The site on DNA-directed RNA polymerase subunit G from Candidatus Helarchaeota archaeon poses a mixed chemical problem. Its strands carry aliphatic side chains and backbone groups available for hydrogen bonding, while its loops mix polar residues with isoleucines and glycines. A binder, here a 126-residue nanobody, has to cover the nonpolar surface without leaving buried polar groups unpaired.

Target sequence: MLELTGTIDKIEKSNISNVDLISMTTKDNQSKLTLELVKDINPFKEAAPIKIIFDTNPAKGDTQKLILNGYIYSIDKSDDLNKILISIGGLQLKIETPNEYDDFKTKKDLNIQFF

Starting nanobody: QVQLQESGGGLVQAGGSLRLSCAASGNISNIYVTGWYRQAPGKERELVASILSDGSTRYADSVKGRFTISRDNAKNTVYLQMNSLKPEDTAVYYCAALRLDYDDDNPNVIVLGLYWGQGTQVTVSS

This is the structural model for those sequences.
């Protein structure tokens, strides 16, 4: 199980009609996440705190805002930064992080919960 | 649930054309995005094209100008027209749909489900 906490930095229009870009930064300020999400169902607000849990079952009584099923199709490792691209049905979640996560591999399906 | 059935794959000479079809059935009312992906042997699966419910489209750089994604709402079918095919387009092509699902235990939670077809082989000979 991987858990990330942080803040929603910005919600802005994307190049794709009816899709928002949701930018998030982790609490340690080391990692950035960018989520493409259909505007009509976007539950997030700028400056709100966010908790993201990867690859674990939802518990009863949880207060998730959003649950996604994604597919890791790219992990690009550079000297200081890893870029992880996750497809969500043709939309993207991008994670830019100096960290390596043992559970993240290409061709992996994963559940993603946003609190 | 959603069932996706791909068709239209096959063997074609370089420079040729194919049209792939992705027919959706089952609970199709809340499909927000349908996309085509491909995976060549030994390579990562990649997004090729996608179409949103409002008709907006996205293409990978490698296929822009050669591939066109479209939708027939009456048939609940998404097409990928592939023109000017190259040997490097050889792959299994998968259809995927992103659908708004609901959590039975907490109906206020937004769940986006990802559904895959079985794949169809496209082989482009030199």
């Amino acid at each position: 199980m991987l858990e990330l906490t942080g803040t929603i930095d910005k919600i802005e229009k994307s190049n794709i009609s009816n899709v928002d870009l949701i930018s998030m930064t982790t609490k340690d300020n080391q990692s950035k996440l960018t989520l493409e999400l259909v505007k009509d169902i976007n539950p997030f607000k700028e400056a709100a705190p966010i908790k993201i849990i990867f690859d674990t079952n939802p518990a009863k009584g949880d207060t998730q805002k959003l649950i996604l099923n994604g597919y890791i199709y790219s992990i690009d490792k550079s000297d200081d930064l890893n870029k992880i691209l996750i497809s969500i049905g043709g939309l993207q979640l991008k994670i830019e992080t100096p960290n390596e996560y043992d559970d993240f591999k290409t061709k992996k399906d994963l559940n993603i919960q946003f609190f | 649930q959603v069932q996706l059935q791909e068709s239209g794959g096959g063997l074609v000479q370089a420079g040729g054309s194919l049209r792939l079809s992705c027919a959706a059935s089952g609970n199709i009312s809340n499909i927000y995005v349908t996309g085509w992906y491909r995976q060549a042997p030994g390579k990562e699966r990649e997004l090729v094209a996608s179409i949103l419910s409002d008709g907006s489209t996205r293409y990978a750089d490698s296929v822009k100008g050669r591939f066109t994604i479209s939708r027939d709402n009456a048939k609940n079918t998404v097409y990928l027209q592939m023109n000017s095919l190259k040997p490097e387009d050889t792959a299994v092509y998968y259809c995927a749909a992103l659908r708004l699902d609901y959590d039975d235990d907490n109906p206020n939670v937004i769940v986006l489900g990802l559904y895959w077809g079985q794949g169809t082989q496209v082989t482009v000979s030199s």

All structures and binding effects described here are inferred by computation, not observed in experiments. Numbering runs sequentially along each chain rather than by an antibody scheme. Target residues are labelled as such, and all others belong to the nanobody, whose binding loops are CDR1, CDR2 and CDR3.

## Variant 1: S56L

Ser56 in CDR2 only grazes target Ile16 and Ser17. With leucine there, the design ranks worse than the start. The variant cannot be placed reliably on the target, so the cause is unclear.

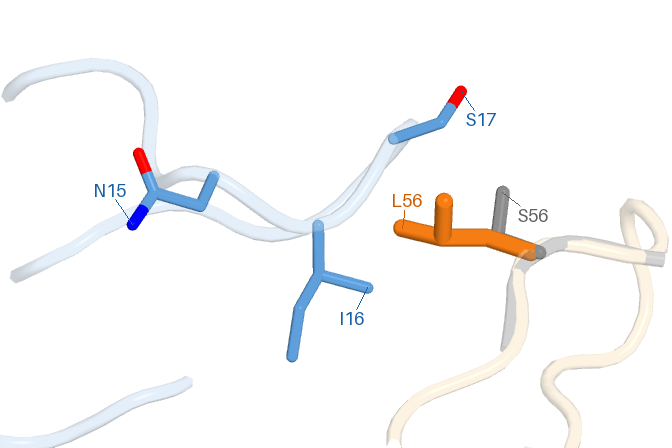
S56L is overlaid on the earlier pose near target Asn15, Ile16 and Ser17, with the old side chain gray, the new one orange and target residues blue. Throughout, dashed lines are the polar contacts of just the one model drawn; the discussion ignores those that don't recur across predictions.

## Variant 2: Y32K+S56G+R58T

Alongside Ser56, this variant replaces CDR1 Tyr32, which rests on target Val38 and Ile41, and CDR2 Arg58, which contacts target Ile16, forms a salt bridge with target Glu36 and hydrogen-bonds to the target Gly90 backbone. The predicted effect is negative. No dependable complex emerges, and the loss cannot be assigned to any one substitution.

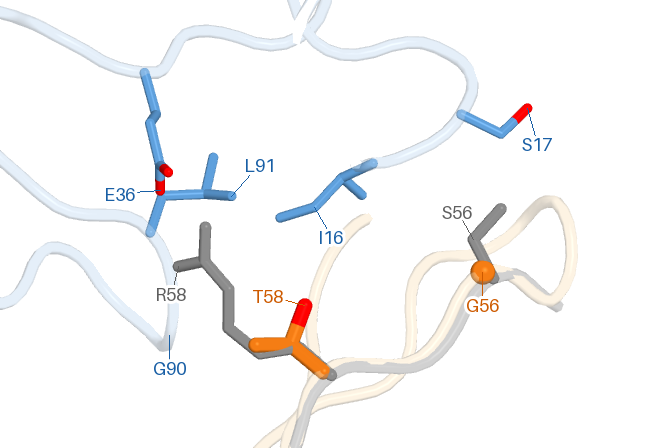
S56G+R58T is overlaid on the earlier pose beside target Ile16, Ser17, Glu36 and Gly90.

## Variant 3: L112K

Leu112 in CDR3 sits among target Ile41, Leu66 and Leu68, and its backbone pairs with target Ile67 and Asn69. Lysine is predicted to be damaging. Its placement is uncertain, but burying a charge among these nonpolar side chains would probably be costly.

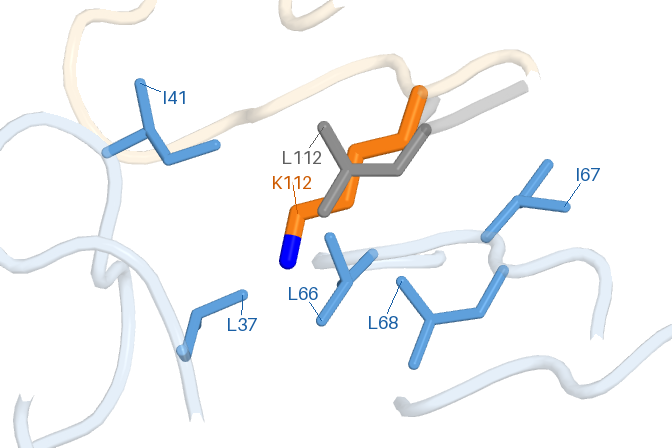
L112K is overlaid on the earlier pose among target Ile41, Leu66, Ile67 and Leu68.

## Variant 4: L98F

Leu98 in CDR3 lies against target Ile88 and Gly89. Phenylalanine brings a predicted loss. The rigid ring may fit poorly, although there is no trustworthy geometry to confirm this.

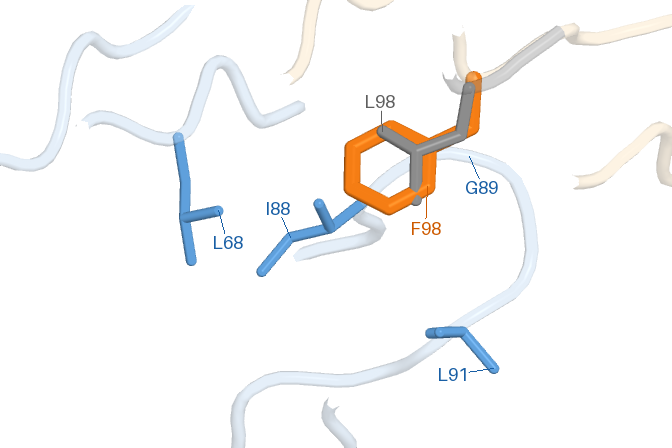
L98F is shown with target Leu68, Ile88, Gly89 and Leu91.

## Variant 5: Y32A

Alanine removes the Tyr32 ring that covers target Val38 and Ile41. The variant ranks worse. Its binding mode is unresolved, and reduced nonpolar coverage is a plausible cause.

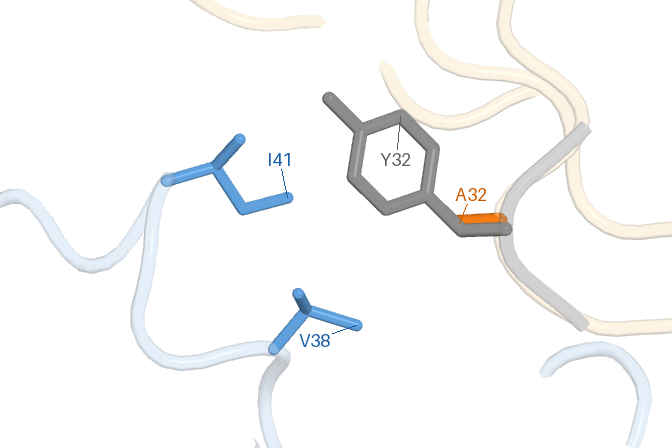
Y32A is shown beside target Val38 and Ile41.

## Variant 6: R58A

Arg58, which reaches target Ile16, Glu36 and Gly90, is now changed alone. The predicted effect of alanine is negative. The complex is poorly defined, but a methyl group can supply neither the salt bridge nor the hydrogen bond, which likely matters.

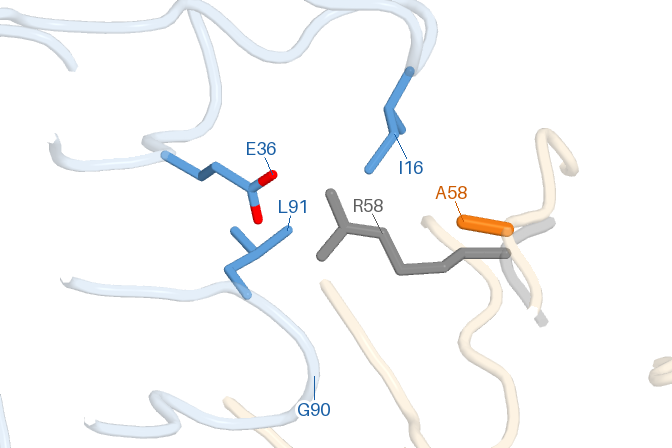
R58A is shown with target Ile16, Glu36, Gly90 and Leu91.

## Variant 7: L52F

Leu52 in CDR2 leans on target Ile16. Phenylalanine gives a large predicted gain, and this variant replaces the start as the best design so far. The ring keeps target Ile16 and also reaches target Val19 and Leu91, so it probably fills a hydrophobic patch that leucine only partly covers. Elsewhere, framework Gly42 and Glu44 gain contact with target Lys107, while Leu112 loses its backbone bond to target Asn69.

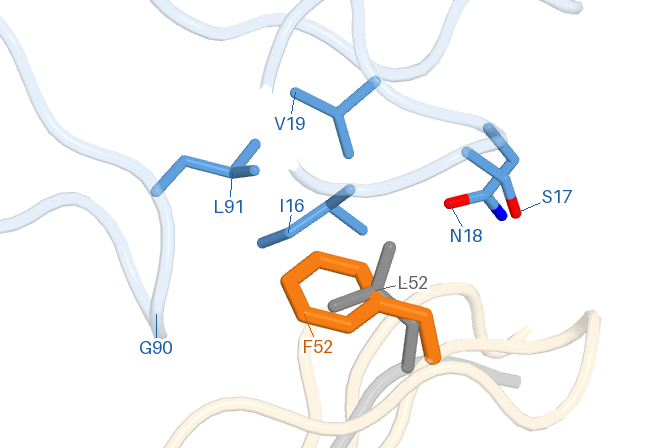
L52F is shown with target Ile16, Val19, Gly90 and Leu91.

## Variant 8: I110P

Ile110 in CDR3 touches target Ile41, Pro43 and Leu66, and forms backbone hydrogen bonds with target Lys65 and Ile67. With proline, the design ranks far better than with L52F alone, and both substitutions are carried forward.

Pro110 retains only the contact with target Leu66 and the bond to target Ile67. Leu100 now covers target Ile41, and Asp54 gains a bond to the target Ser17 backbone. The sparser contacts at position 110 do not explain the gain, but proline restricts backbone rotation and may hold CDR3 in a shape suited to the target strand.

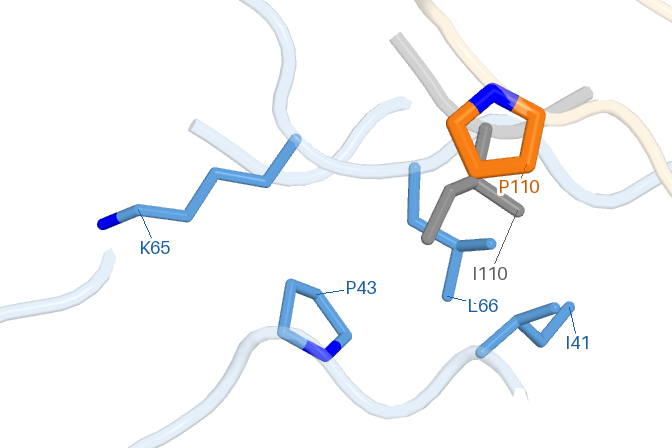
I110P is shown with target Ile41, Pro43, Lys65 and Leu66.

## Variant 9: Y102D

Tyr102 in CDR3 has no lasting contact with the target. Aspartate ranks worse than the best design so far. It finds no stable partner either, so the contacts leave this result unexplained.

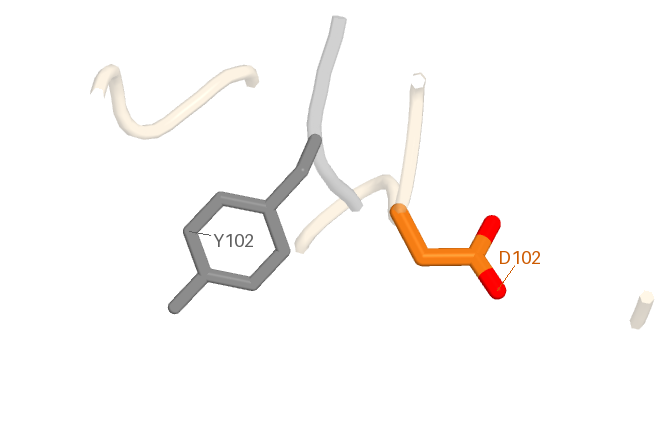
Y102D is shown with no target residue close enough to draw.

## Variant 10: R58H

In the best design so far, Arg58 pairs with target Glu36 and bonds to the target Gly90 backbone. Histidine is predicted to be severely damaging. It touches target Ile16 but makes neither polar interaction, and Ser53 and Asp54 lose hydrogen bonds to the target. Shorter and mostly neutral, histidine probably lacks the required reach and charge, as alanine does.

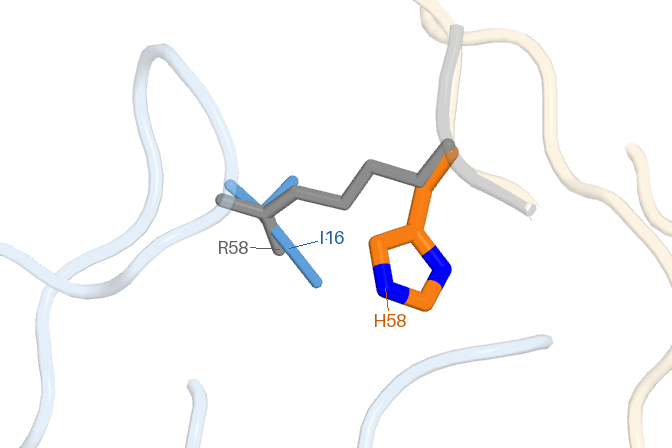
R58H is shown near target Ile16, with the old binder overlaid on the new pose.

## Variant 11: Y32P

Tyr32 at this stage rests on target Val38 alone. Proline produces a predicted loss. That contact survives, but Phe52 leaves target Leu91, and CDR2 hydrogen bonds to target Ser17 and Asn18 disappear. Together with the alanine result, this suggests that tyrosine helps seat the neighbouring loops.

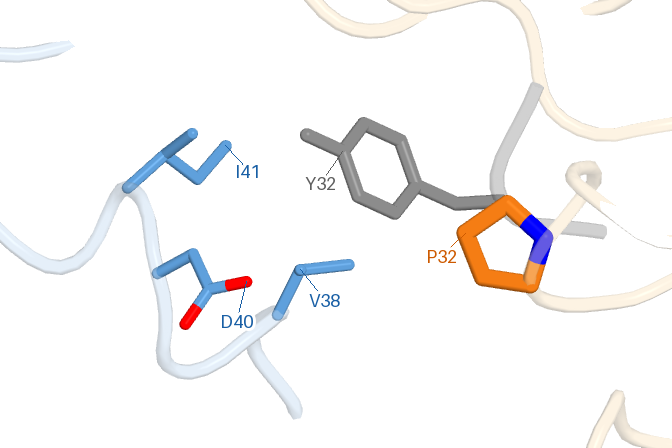
Y32P is shown with target Val38, Asp40 and Ile41.

## Variant 12: S56T+L98T+V109W

Ser56 brushes target Ile16, Leu98 contacts target Ile88, Gly89 and Leu91, and CDR3 Val109 lies along target Gln64, Leu66 and Ile67. The predicted effect of replacing all three is strongly negative. No reliable arrangement is found. Lost nonpolar contact at 98 or excess bulk at 109 could contribute, but the effects cannot be separated.

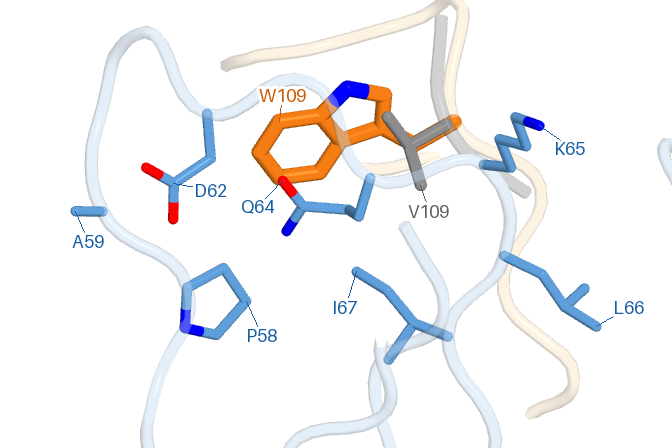
V109W is shown with target Gln64, Lys65, Leu66 and Ile67.

## Variant 13: V33P

Val33 in CDR1 makes only glancing contact with target Gly89 and Leu91. The proline variant ranks far worse. Pro33 holds no persistent contact, Tyr32 leaves target Val38, and Ser53 loses its bond to target Asn18. Proline lacks a backbone NH and may distort this part of CDR1.

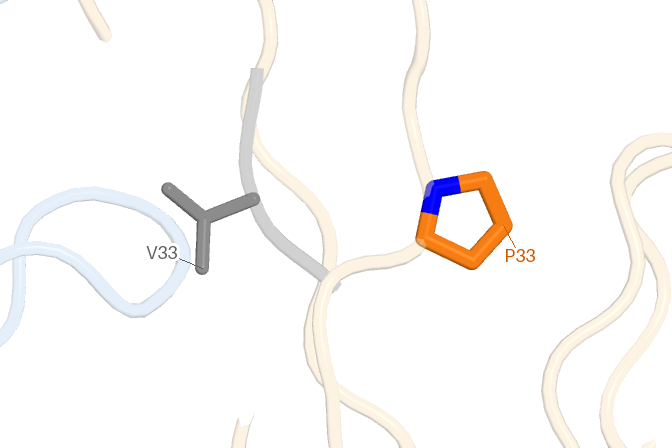
V33P is shown with the old binder overlaid on the new pose and no target residue close enough to draw.

## Variant 14: V33E+R99V+Y102D

Val33, at the edge of target Gly89 and Leu91, changes together with CDR3 Arg99 and Tyr102, neither of which steadily touches the target. The combination is predicted to be advantageous and becomes the best design so far.

Glu33 lies against target Gly90 and hydrogen-bonds to its backbone, while Val99 and Asp102 have no regular target partner. Arg58 adds contacts with target Asn15 and Ile16. Glycine leaves its backbone accessible, which may suit a carboxylate. However, no variant isolates V33E or R99V, and Y102D alone ranks worse, so the credit belongs to the set.

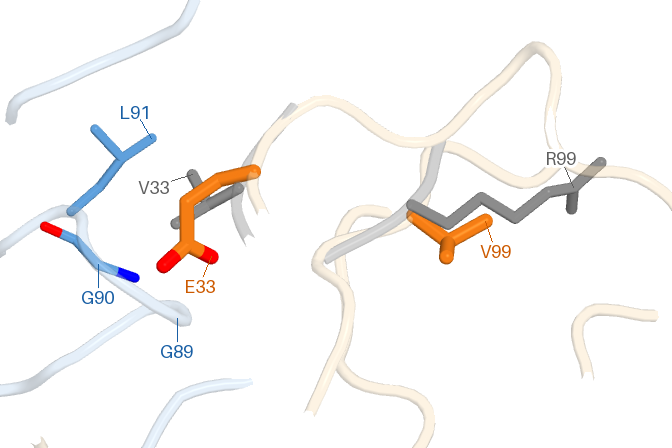
V33E+R99V is shown with target Gly89, Gly90 and Leu91.

## Variant 15: L112W

Leu112 now nestles against target Ile41, Leu68 and Ile88, with backbone bonds to target Ile67 and Asn69. Tryptophan causes a large predicted loss. It keeps those bonds and exchanges target Ile88 for Val38, but CDR2 loses contacts with target Ile16, Ser17 and Asn18. The bulky ring may shift the nanobody at the expense of that loop.

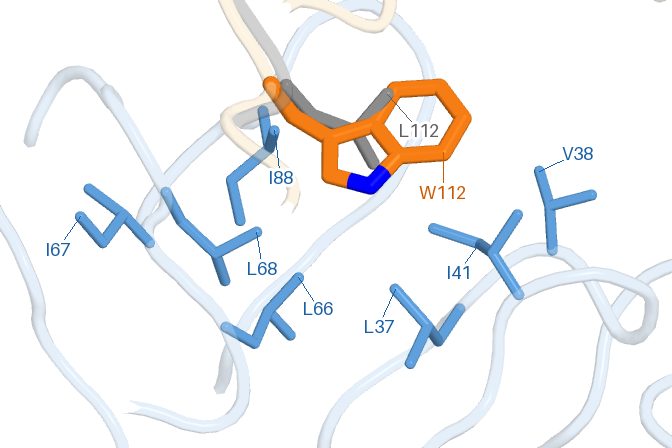
L112W is shown among target Val38, Ile41, Leu68 and Ile88.

## Variant 16: F52L

Phe52, now against target Ile16, Gly90 and Leu91, returns to leucine. The reversion ranks worse. Leu52 reaches only target Ile16, and Ser53 and Asp54 lose contacts with target Asn18, supporting the inference that the ring anchors CDR2.

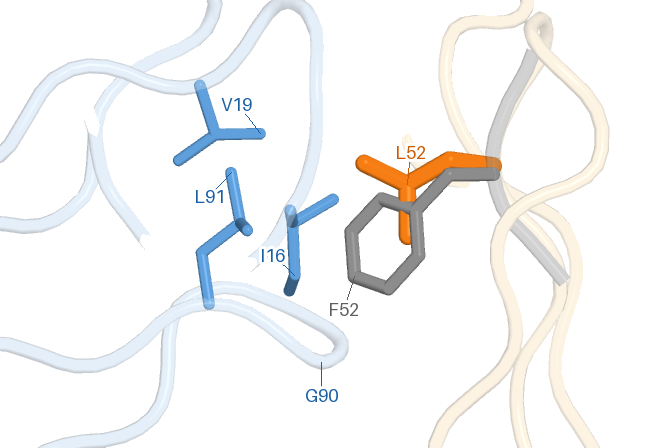
F52L is shown with target Ile16, Val19, Gly90 and Leu91.

## The resulting design and the target's preferences

The best design overall is variant 14, which carries V33E+L52F+R99V+Y102D+I110P. It ranks far better than the start, and its interface is predicted with confidence.

Final sequence: QVQLQESGGGLVQAGGSLRLSCAASGNISNIYETGWYRQAPGKERELVASIFSDGSTRYADSVKGRFTISRDNAKNTVYLQMNSLKPEDTAVYYCAALVLDDDDDNPNVPVLGLYWGQGTQVTVSS

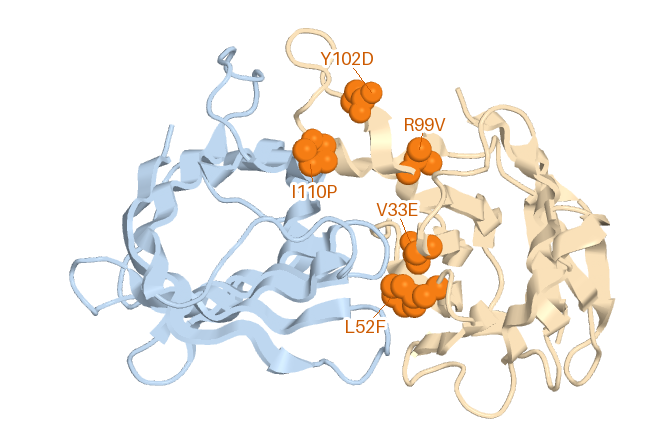
The final complex is shown with the target pale blue, the binder pale orange and side chains that differ from the start as orange spheres.

In CDR2, the predictions favor an aromatic ring at 52 spanning target Ile16 and Leu91, and a long cationic Arg58 reaching target Glu36 and Gly90. Ser53 and Asp54 add hydrogen bonds to target Asn18 and Ser17. In CDR3, they favor backbone pairing with target Ile67 and Asn69, with proline at 110 and medium-sized aliphatic side chains at 98 and 112. In CDR1, they favor Tyr32 against target Val38, and Glu33 against target Gly90, the latter supported only together with R99V+Y102D.

The changes to avoid, on these predictions, are shortening Arg58, putting charge or bulk at 112, placing phenylalanine at 98 or leucine at 56, removing the Tyr32 ring, and introducing proline at 32 or 33.